Mutating a minibinder against a bacterial HTH cro/C1-type protein

The surface covered by the binder was a patchwork of short helical stretches and loops, rich in acidic side chains and exposed backbone. It belonged to a bacterial HTH cro/C1-type domain-containing protein, and the binder was a 75-residue helical miniprotein. All structures and outcomes described here were computed, with each design judged at its predicted interface, and none was measured.

Target sequence: MTVAHKPRLTEELLNRLLATDKIDAYLNEEHIVDHDLTDYLRALLDTHDLKRAAVARESGLNATVVYDIFSGKSRPGRDHAIMLSIGLNCDLRETQRLLRLAGVSELWCKQRRDAIIIWCIEHGFDLAATDDELQRLGERPLLQSK

Starting binder: QFYYSSSSAKTRYLLRRLRKLIYRIERRAERGEPNREDYEELLRVYLKLVNRGFRFNYEDPDYKYMIRFLKEYMQ

This is the structural model for those sequences.
């Protein structure tokens, strides 16, 4: 079982890689291993003291959709992965790792919509508050209507 | 030490959830739409933190309104 670790941001990890004299030291020090999305999601539930039903409520995703993602029956699209990270009470580091493991692009602070989402994550906004900021600033919300 | 153990991590995420709930309660109150379930969850998370031995600094701005909200719920 993978214990949830405090993930590094991509630029932090890159800087450590570029600074190493030997690749072996980097691979060992940073514990570079392959991870499956479903393993990480289950580790987050445990670390964050959450149940899948609470994740569904907080993410705005249908419970069946959440369960299918957790079991590996489906992979989330990017907005669903962001909503899932909100429902899992993730910080930015965890959100970025979740997005990478889901096979979608990380949030990038030079993209207007993404910067708003990053800011909301760092200020602890729930889904409703995040969507309010997105709409106020003219961006498409995470939660699809109806 | 504690920041890397499963126990220390759970305390950190309970605190994050607590702060999220405080903000949600405040936001809904400003809209005139208070929700009793939010207060119930606040109490549950607070008790989990106390039971784990977390000692609140009630002068901390992050927590100073929490006690007011819990008192309102228990009336």
């Amino acid at each position: 079982m993978t214990v949830a670790h405090k993930p590094r941001l991509t630029e932090e990890l890159l800087n450590r890689l570029l600074a190493t004299d030997k690749i072996d030291a980097y691979l060992n020090e940073e514990h570079i291993v392959d991870h499956d999305l479903t393993d990480y999601l289950r580790a987050l539930l445990d670390t964050h003291d959450l149940k899948r039903a609470a994740v569904a409520r907080e993410s705005g995703l249908n419970a069946t959709v959440v369960y299918d993602i957790f079991s590996g029956k489906s992979r989330p699209g990017r907005d669903h992965a962001i909503m899932l990270s909100i429902g899992l009470n993730c910080d930015l580091r965890e959100t970025q790792r979740l997005l990478r493991l889901a096979g979608v692009s990380e949030l990038w602070c030079k993209q207007r919509r993404d910067a708003i989402i990053i800011w909301c994550i760092e200020h602890g906004f729930d889904l409703a508050a995040t969507d309010d900021e997105l709409q106020r600033l003219g961006e498409r919300p995470l939660l699809q209507s109806k | 030490q504690f920041y890397y153990s499963s126990s220390s991590a759970k305390t950190r995420y309970l605190l994050r959830r607590l702060r999220k709930l405080i903000y949600r309660i405040e936001r809904r109150a400003e809209r005139g739409e208070p929700n009793r379930e939010d207060y119930e969850e606040l109490l549950r998370v607070y008790l989990k933190l106390v039971n784990r031995g977390f000692r609140f600094n009630y002068e901390d701005p992050d927590y100073k309104y929490m006690i007011r909200f819990l008192k309102e719920y228990m009336q």

The binder lay with its first helix across the target. Near one end, its Y13 rested against the target's T47, H48 and E94. In the middle, its R16 and K20 reached the target loops around N89 and G124. Farther along, its Y23 lay on the target's F125 and A129, while R24, R27 and R31 formed salt bridges to the target's E58, D126 and D132. Each round mutated the binder and compared the result with the working design, the best one so far.

Round 1 made Y23→N, which gave a better predicted binder. The tyrosine in the first helix had leaned on the target's F125 and A129. The asparagine instead hydrogen-bonded to the target backbone at H123 and G124, and the binder shifted its position. A short amide is well suited to exposed peptide groups, and it probably let the helix settle more favorably against this loop. The mutation was kept.

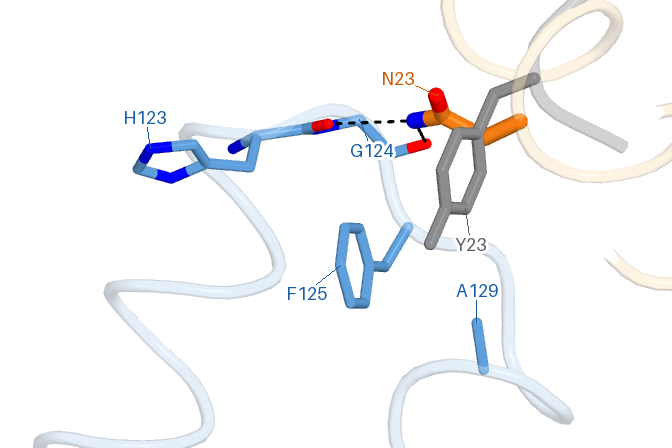
Y23→N beside target H123, G124, F125 and A129, with the old side chain gray, the new one orange and target residues blue. Here and below, any dashes link polar atoms that lie close in one sampled model; only those that persist from model to model count as bonds in the text.

Round 2 combined F2→V/R24→Y, and predicted affinity was far lower. The variant could not be placed on the target with confidence. F2, in the binder's N-terminal loop, had made no lasting contact, whereas R24 had formed salt bridges to the target's E58 and D126. Losing that charge is the more obvious suspect, but the pair could not be separated, and both were discarded.

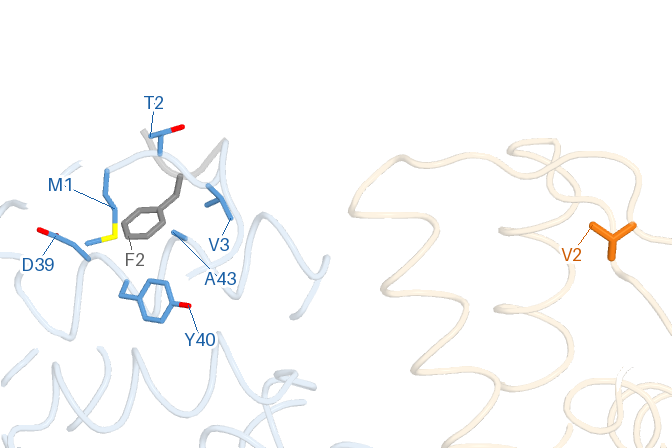
F2→V, with the variant laid onto the earlier design's pose, near target M1, T2, V3, D39, Y40 and A43.

In round 3, Y13→K/K20→R had a strongly negative predicted effect. Again no reliable binding arrangement emerged. Y13 had been resting on the target's H48, and K20 had hydrogen-bonded to the target's I86 backbone and N89 while lying along G124 and F125. Arginine keeps lysine's charge but has a broader head that might not fit there, and lysine at 13 replaces a ring with a charge. Either could have been responsible, and neither was kept.

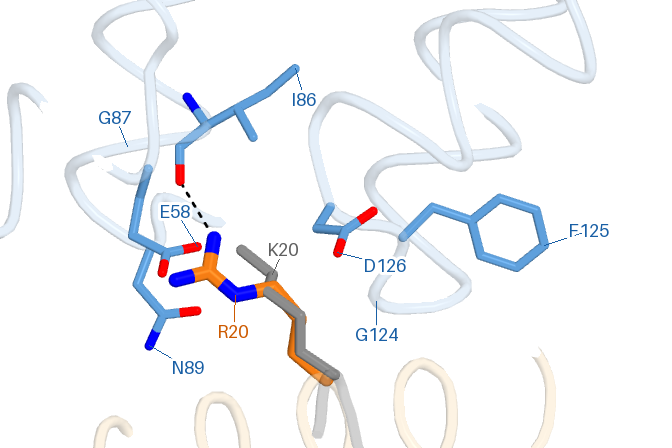
K20→R among target E58, I86, G87, N89, G124, F125 and D126.

Round 4 tried R19→A, a poorer predicted binder. This first-helix arginine had lain against the target's H123, which alanine did not reach. The binder's K20 also lost its hold on the target's I86 backbone and F125, and N23 lost its bond to the H123 backbone, although R17 picked up contact with the target's E58. The long side chain may have been steadying its neighbors, and the working design retained it.

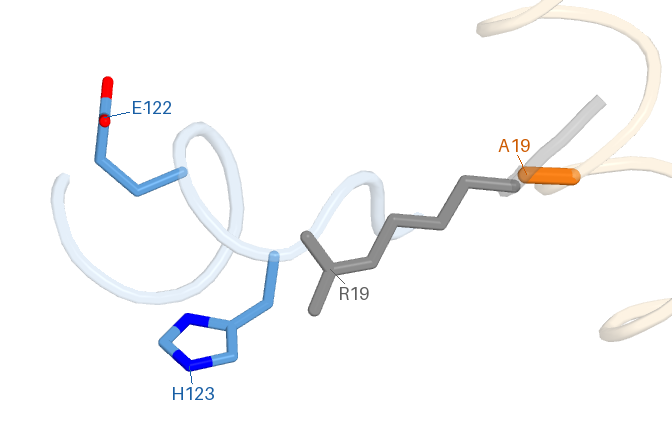
R19→A next to target E122 and H123.

With Y13→A in round 5, predicted affinity was far higher. Alanine still touched the target's H48, as the tyrosine had, and the binder's backbone at this position now hydrogen-bonded to the target's N89. My reading is that the ring had been holding the helix off the surface, and a methyl group allowed a closer approach. This became the working design.

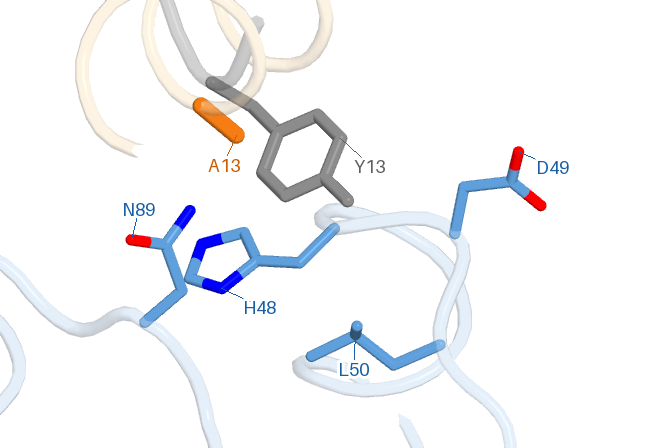
Y13→A with target H48, D49, L50 and N89.

Round 6 introduced K10→R and left predicted affinity essentially unchanged. The lysine, early in the first helix, had hydrogen-bonded to the backbone of the target's D46. Arginine preserved that, reached the T47 backbone as well, and made a salt bridge with D46. Such exposed interactions compete with water, which may be why they added so little. The mutation was not adopted in this round.

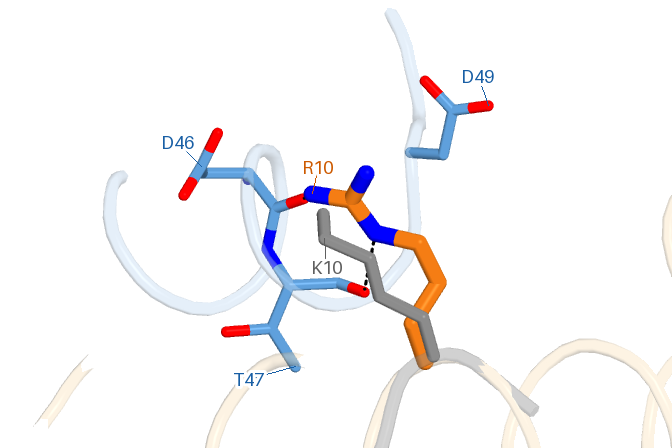
K10→R facing target D46, T47 and D49.

The predicted effect of F2→H in round 7 was neutral. The loop phenylalanine had only grazed the target's H5 and R97, and histidine found no regular partner. A new hydrogen bond from the binder's R19 to the target's E122 backbone brought no evident benefit, so F2 stayed.

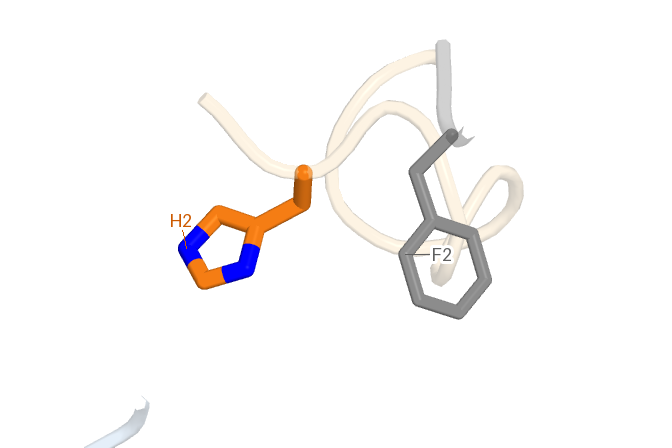
F2→H, with the old binder laid onto the new pose and no target residue close enough to draw.

Round 8 paired K10→R/L14→Y and produced a better predicted binder. R10 again engaged the target's D46 and T47. One helical turn away, L14 had made no consistent contact, but tyrosine lay against the target's D49 and hydrogen-bonded to it. Its longer reach and hydroxyl suit an exposed aspartate. Because K10→R alone had been neutral in the same background, the gain points to the tyrosine, though it may have depended on having arginine alongside. Both were carried forward.

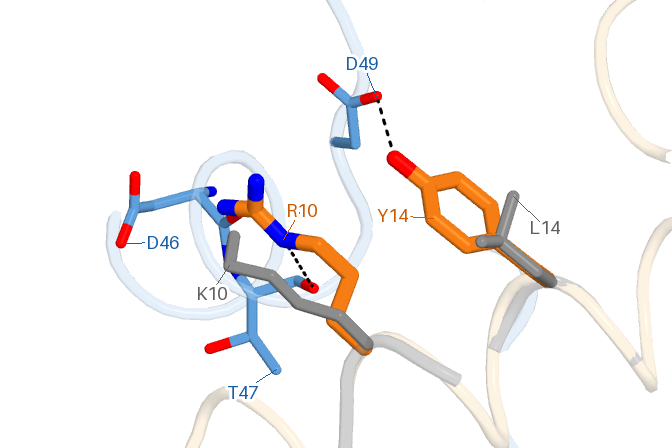
K10→R/L14→Y beside target D46, T47 and D49.

K20→I, in round 9, gave about the same predicted affinity. Isoleucine gave up the lysine's hydrogen bonds to the target's I86 backbone and N89, and simply rested on N89 and G124. The binder shifted, and its R16 traded interactions with the target's H48 and D91 for backbone bonds to C90 and I121, while A13 lost its bond to N89. The gains and losses seem to have canceled, and the lysine remained.

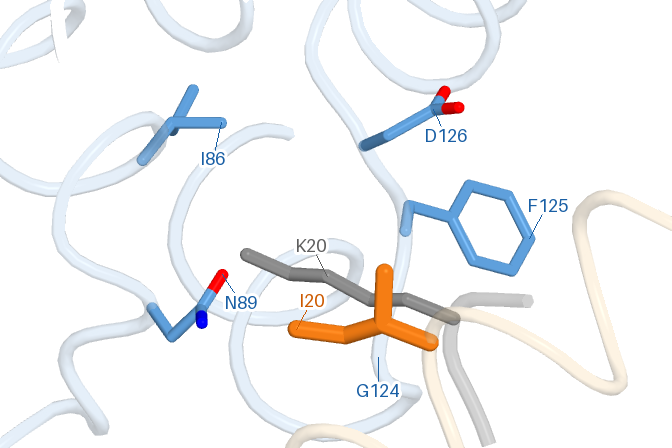
K20→I among target I86, N89, G124, F125 and D126.

Round 10 made F2→H on the updated working design, with no appreciable predicted effect. Phenylalanine had no persistent partner here, and histidine merely brushed the target's R8, apparently too lightly to matter. It was set aside.

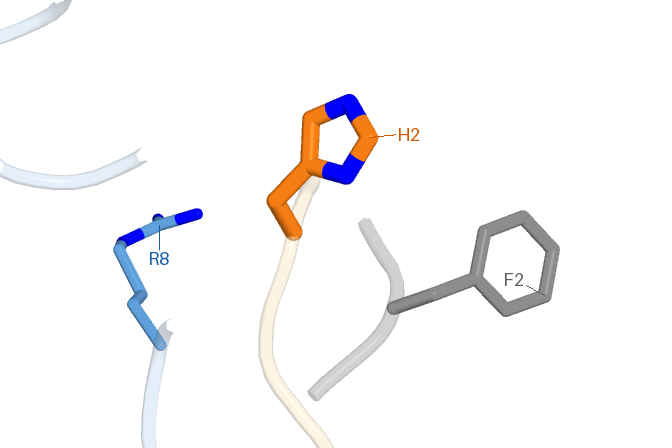
F2→H near target R8, with the old binder laid onto the new pose.

In round 11, F69→Y was neither a better nor a poorer predicted binder. This position lies in the binder's third helix, and neither ring engaged the target, so the added hydroxyl had no partner across the interface. The working design stood.

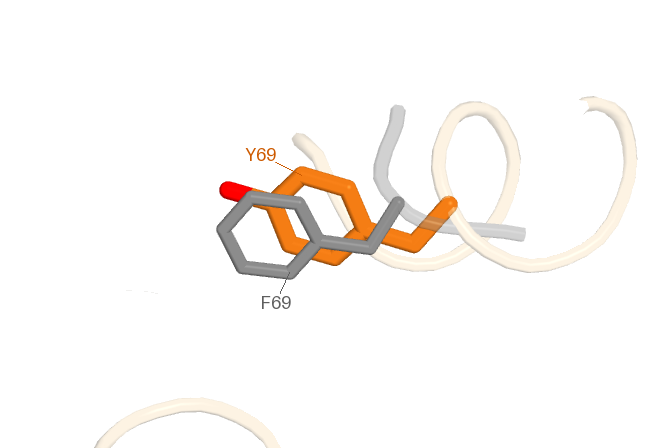
F69→Y, with no target residue close enough to draw.

Round 12 tested Y4→F, and predicted affinity held level. Neither residue at this N-terminal loop position kept contact with the target, so removing the hydroxyl cost no interface hydrogen bond. The mutation was not taken up.

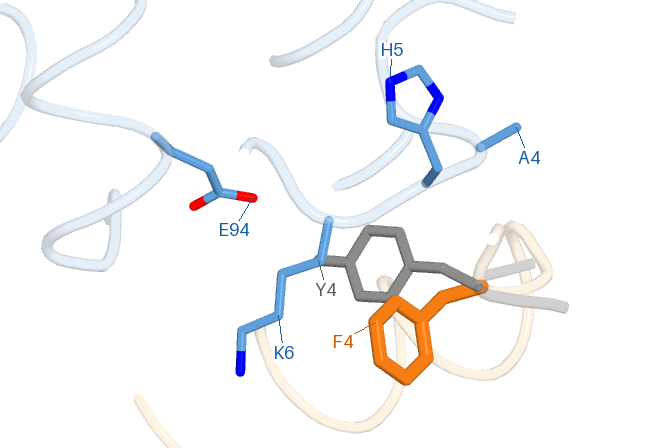
Y4→F near target A4, H5, K6 and E94.

For F2→H/E72→L in round 13, the predicted effect was negligible. Neither the loop position nor position 72, in the third helix, held on to the target before or after. Replacing an acid with leucine made the binder more positive, but gave no apparent advantage from that distance, and both mutations were dropped.

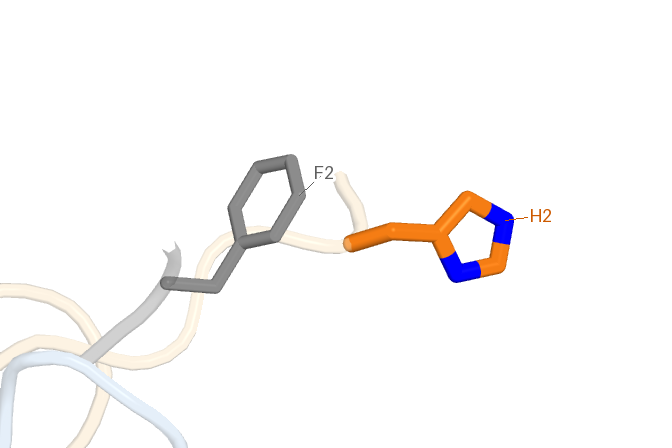
F2→H, with the old binder laid onto the new pose and no target residue within drawing range.

Round 14 brought Y4→Q, a comparable predicted binder. Glutamine offered a flexible amide in place of the ring, but like tyrosine it formed no stable contact with the target. Y4 stayed.

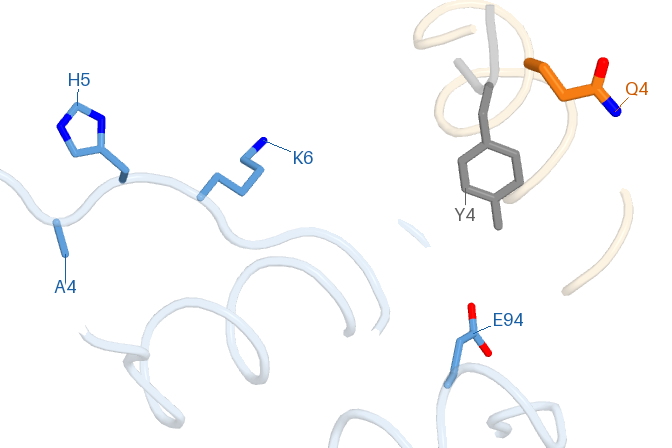
Y4→Q in the vicinity of target A4, H5, K6 and E94.

Round 15 made R16→Y, and predicted affinity was lower. From the middle of the first helix, arginine had formed salt bridges with the target's D91 and E94 and hydrogen bonds to H48 and the N89 backbone. Tyrosine lay on the target's N89, C90 and G124 and bonded to the I121 backbone, but it could not pair with the acids as a cation does. The binder's A13 also lost its bond to N89. New bonds from its R17 to the target backbone at H48 and D49 evidently did not compensate, and R16 was retained.

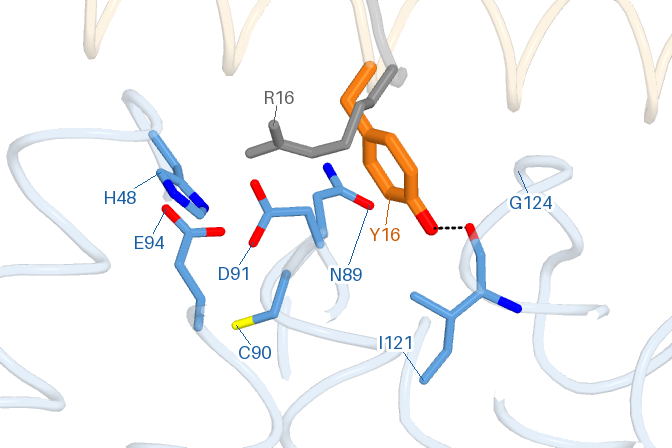
R16→Y among target H48, N89, C90, D91, E94, I121 and G124.

Y4→S in round 16 made no real difference to predicted affinity. Serine, like the larger residues tried in this loop position, had no sustained contact with the target, suggesting that size mattered little here. It was not kept.

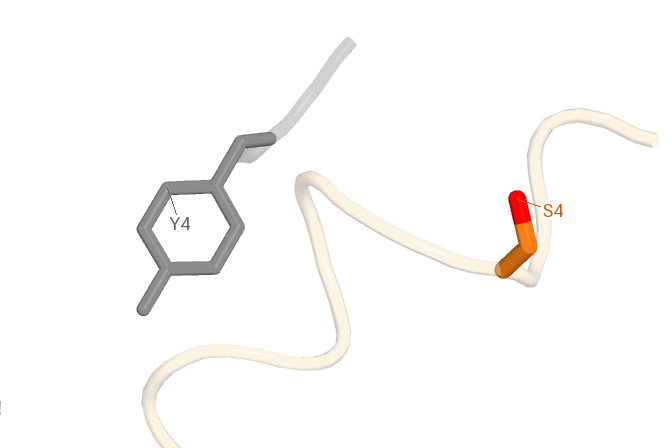
Y4→S, with the old binder laid onto the new pose and no target residue near enough to show.

In round 17, R19→L had a neutral predicted effect. By now the arginine only skimmed the target's E122, H123 and G124, and leucine settled against H123 and G124. Taken with the loss on going to alanine in an earlier background, this suggests that position 19 benefited from some bulk but did not need a charge. The working design kept arginine.

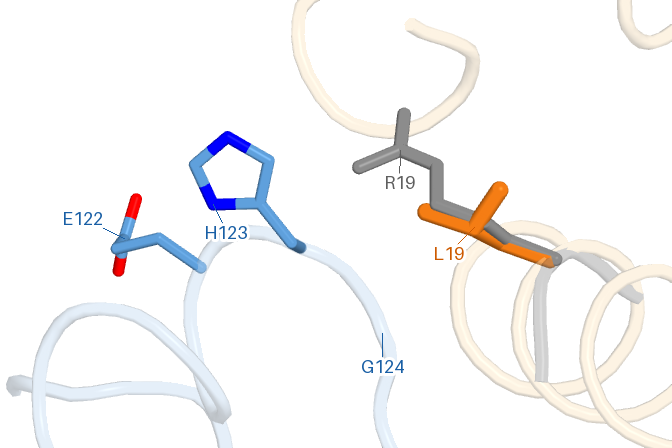
R19→L next to target E122, H123 and G124.

Round 18 combined R16→F/R17→T and gave a much poorer predicted binder. Phenylalanine lay against the target's N89, C90, D91 and I121 with none of the arginine's hydrogen bonds or salt bridges. Threonine hydrogen-bonded to the target's N89 but gave up R17's salt bridge to E58. The binder moved, and its A13 lost the backbone bond to N89. Stripping neighboring positive charges from an acidic surface is a plausible cause, although the share of each mutation is unknown. Neither was kept.

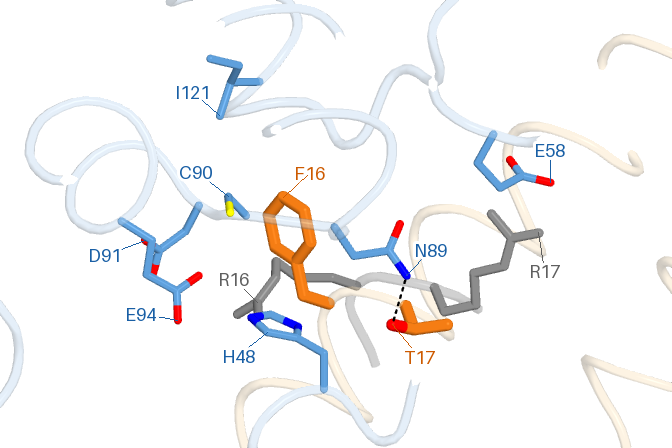
R16→F/R17→T with target H48, E58, N89, C90, D91, E94 and I121.

The best design overall was the one from round 8, carrying K10→R/Y13→A/L14→Y/Y23→N. It was a far better predicted binder than the starting design, and its interface was modelled with confidence.

Final binder: QFYYSSSSARTRAYLRRLRKLINRIERRAERGEPNREDYEELLRVYLKLVNRGFRFNYEDPDYKYMIRFLKEYMQ

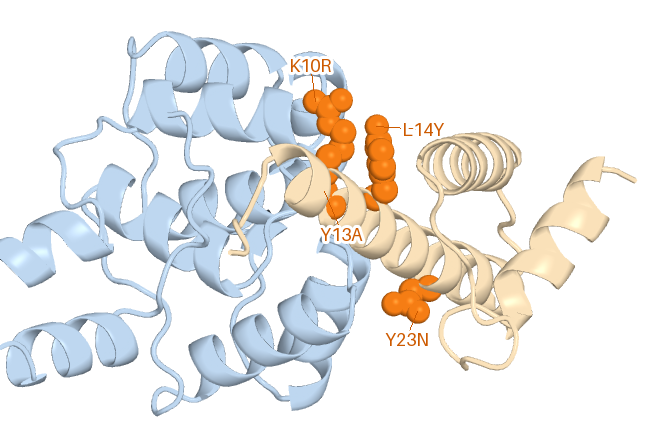
The whole final complex, with the target pale blue, the binder pale orange and the side chains that differ from the start as orange spheres.

For this target, the predictions favor a single helix that sits close to the surface and presents positive side chains to its acids. On the binder, they favor a small residue at 13 against the target's H48 and N89, a tyrosine at 14 to reach D49, and a short amide at 23 for the H123 and G124 backbone. Arginine at 16 is preferred for the target's D91 and E94. The binder's R17, R24, R27, R31 and K48 supplied further salt bridges to the target's E58, D126, D132 and D49, though none was mutated on its own. Position 10 accepted lysine or arginine, 19 arginine or leucine, and 20 lysine or isoleucine.

The predictions argue against tyrosine at 13 or 23, an aromatic ring at 16, and trimming 19 to alanine. Removing the charge at 17 or 24, or placing lysine at 13 or arginine at 20, calls for caution, since each belonged to a pair that fared badly. Binder positions 2, 4, 69 and 72 offered no predicted gain; the interface was carried by the face of the first helix.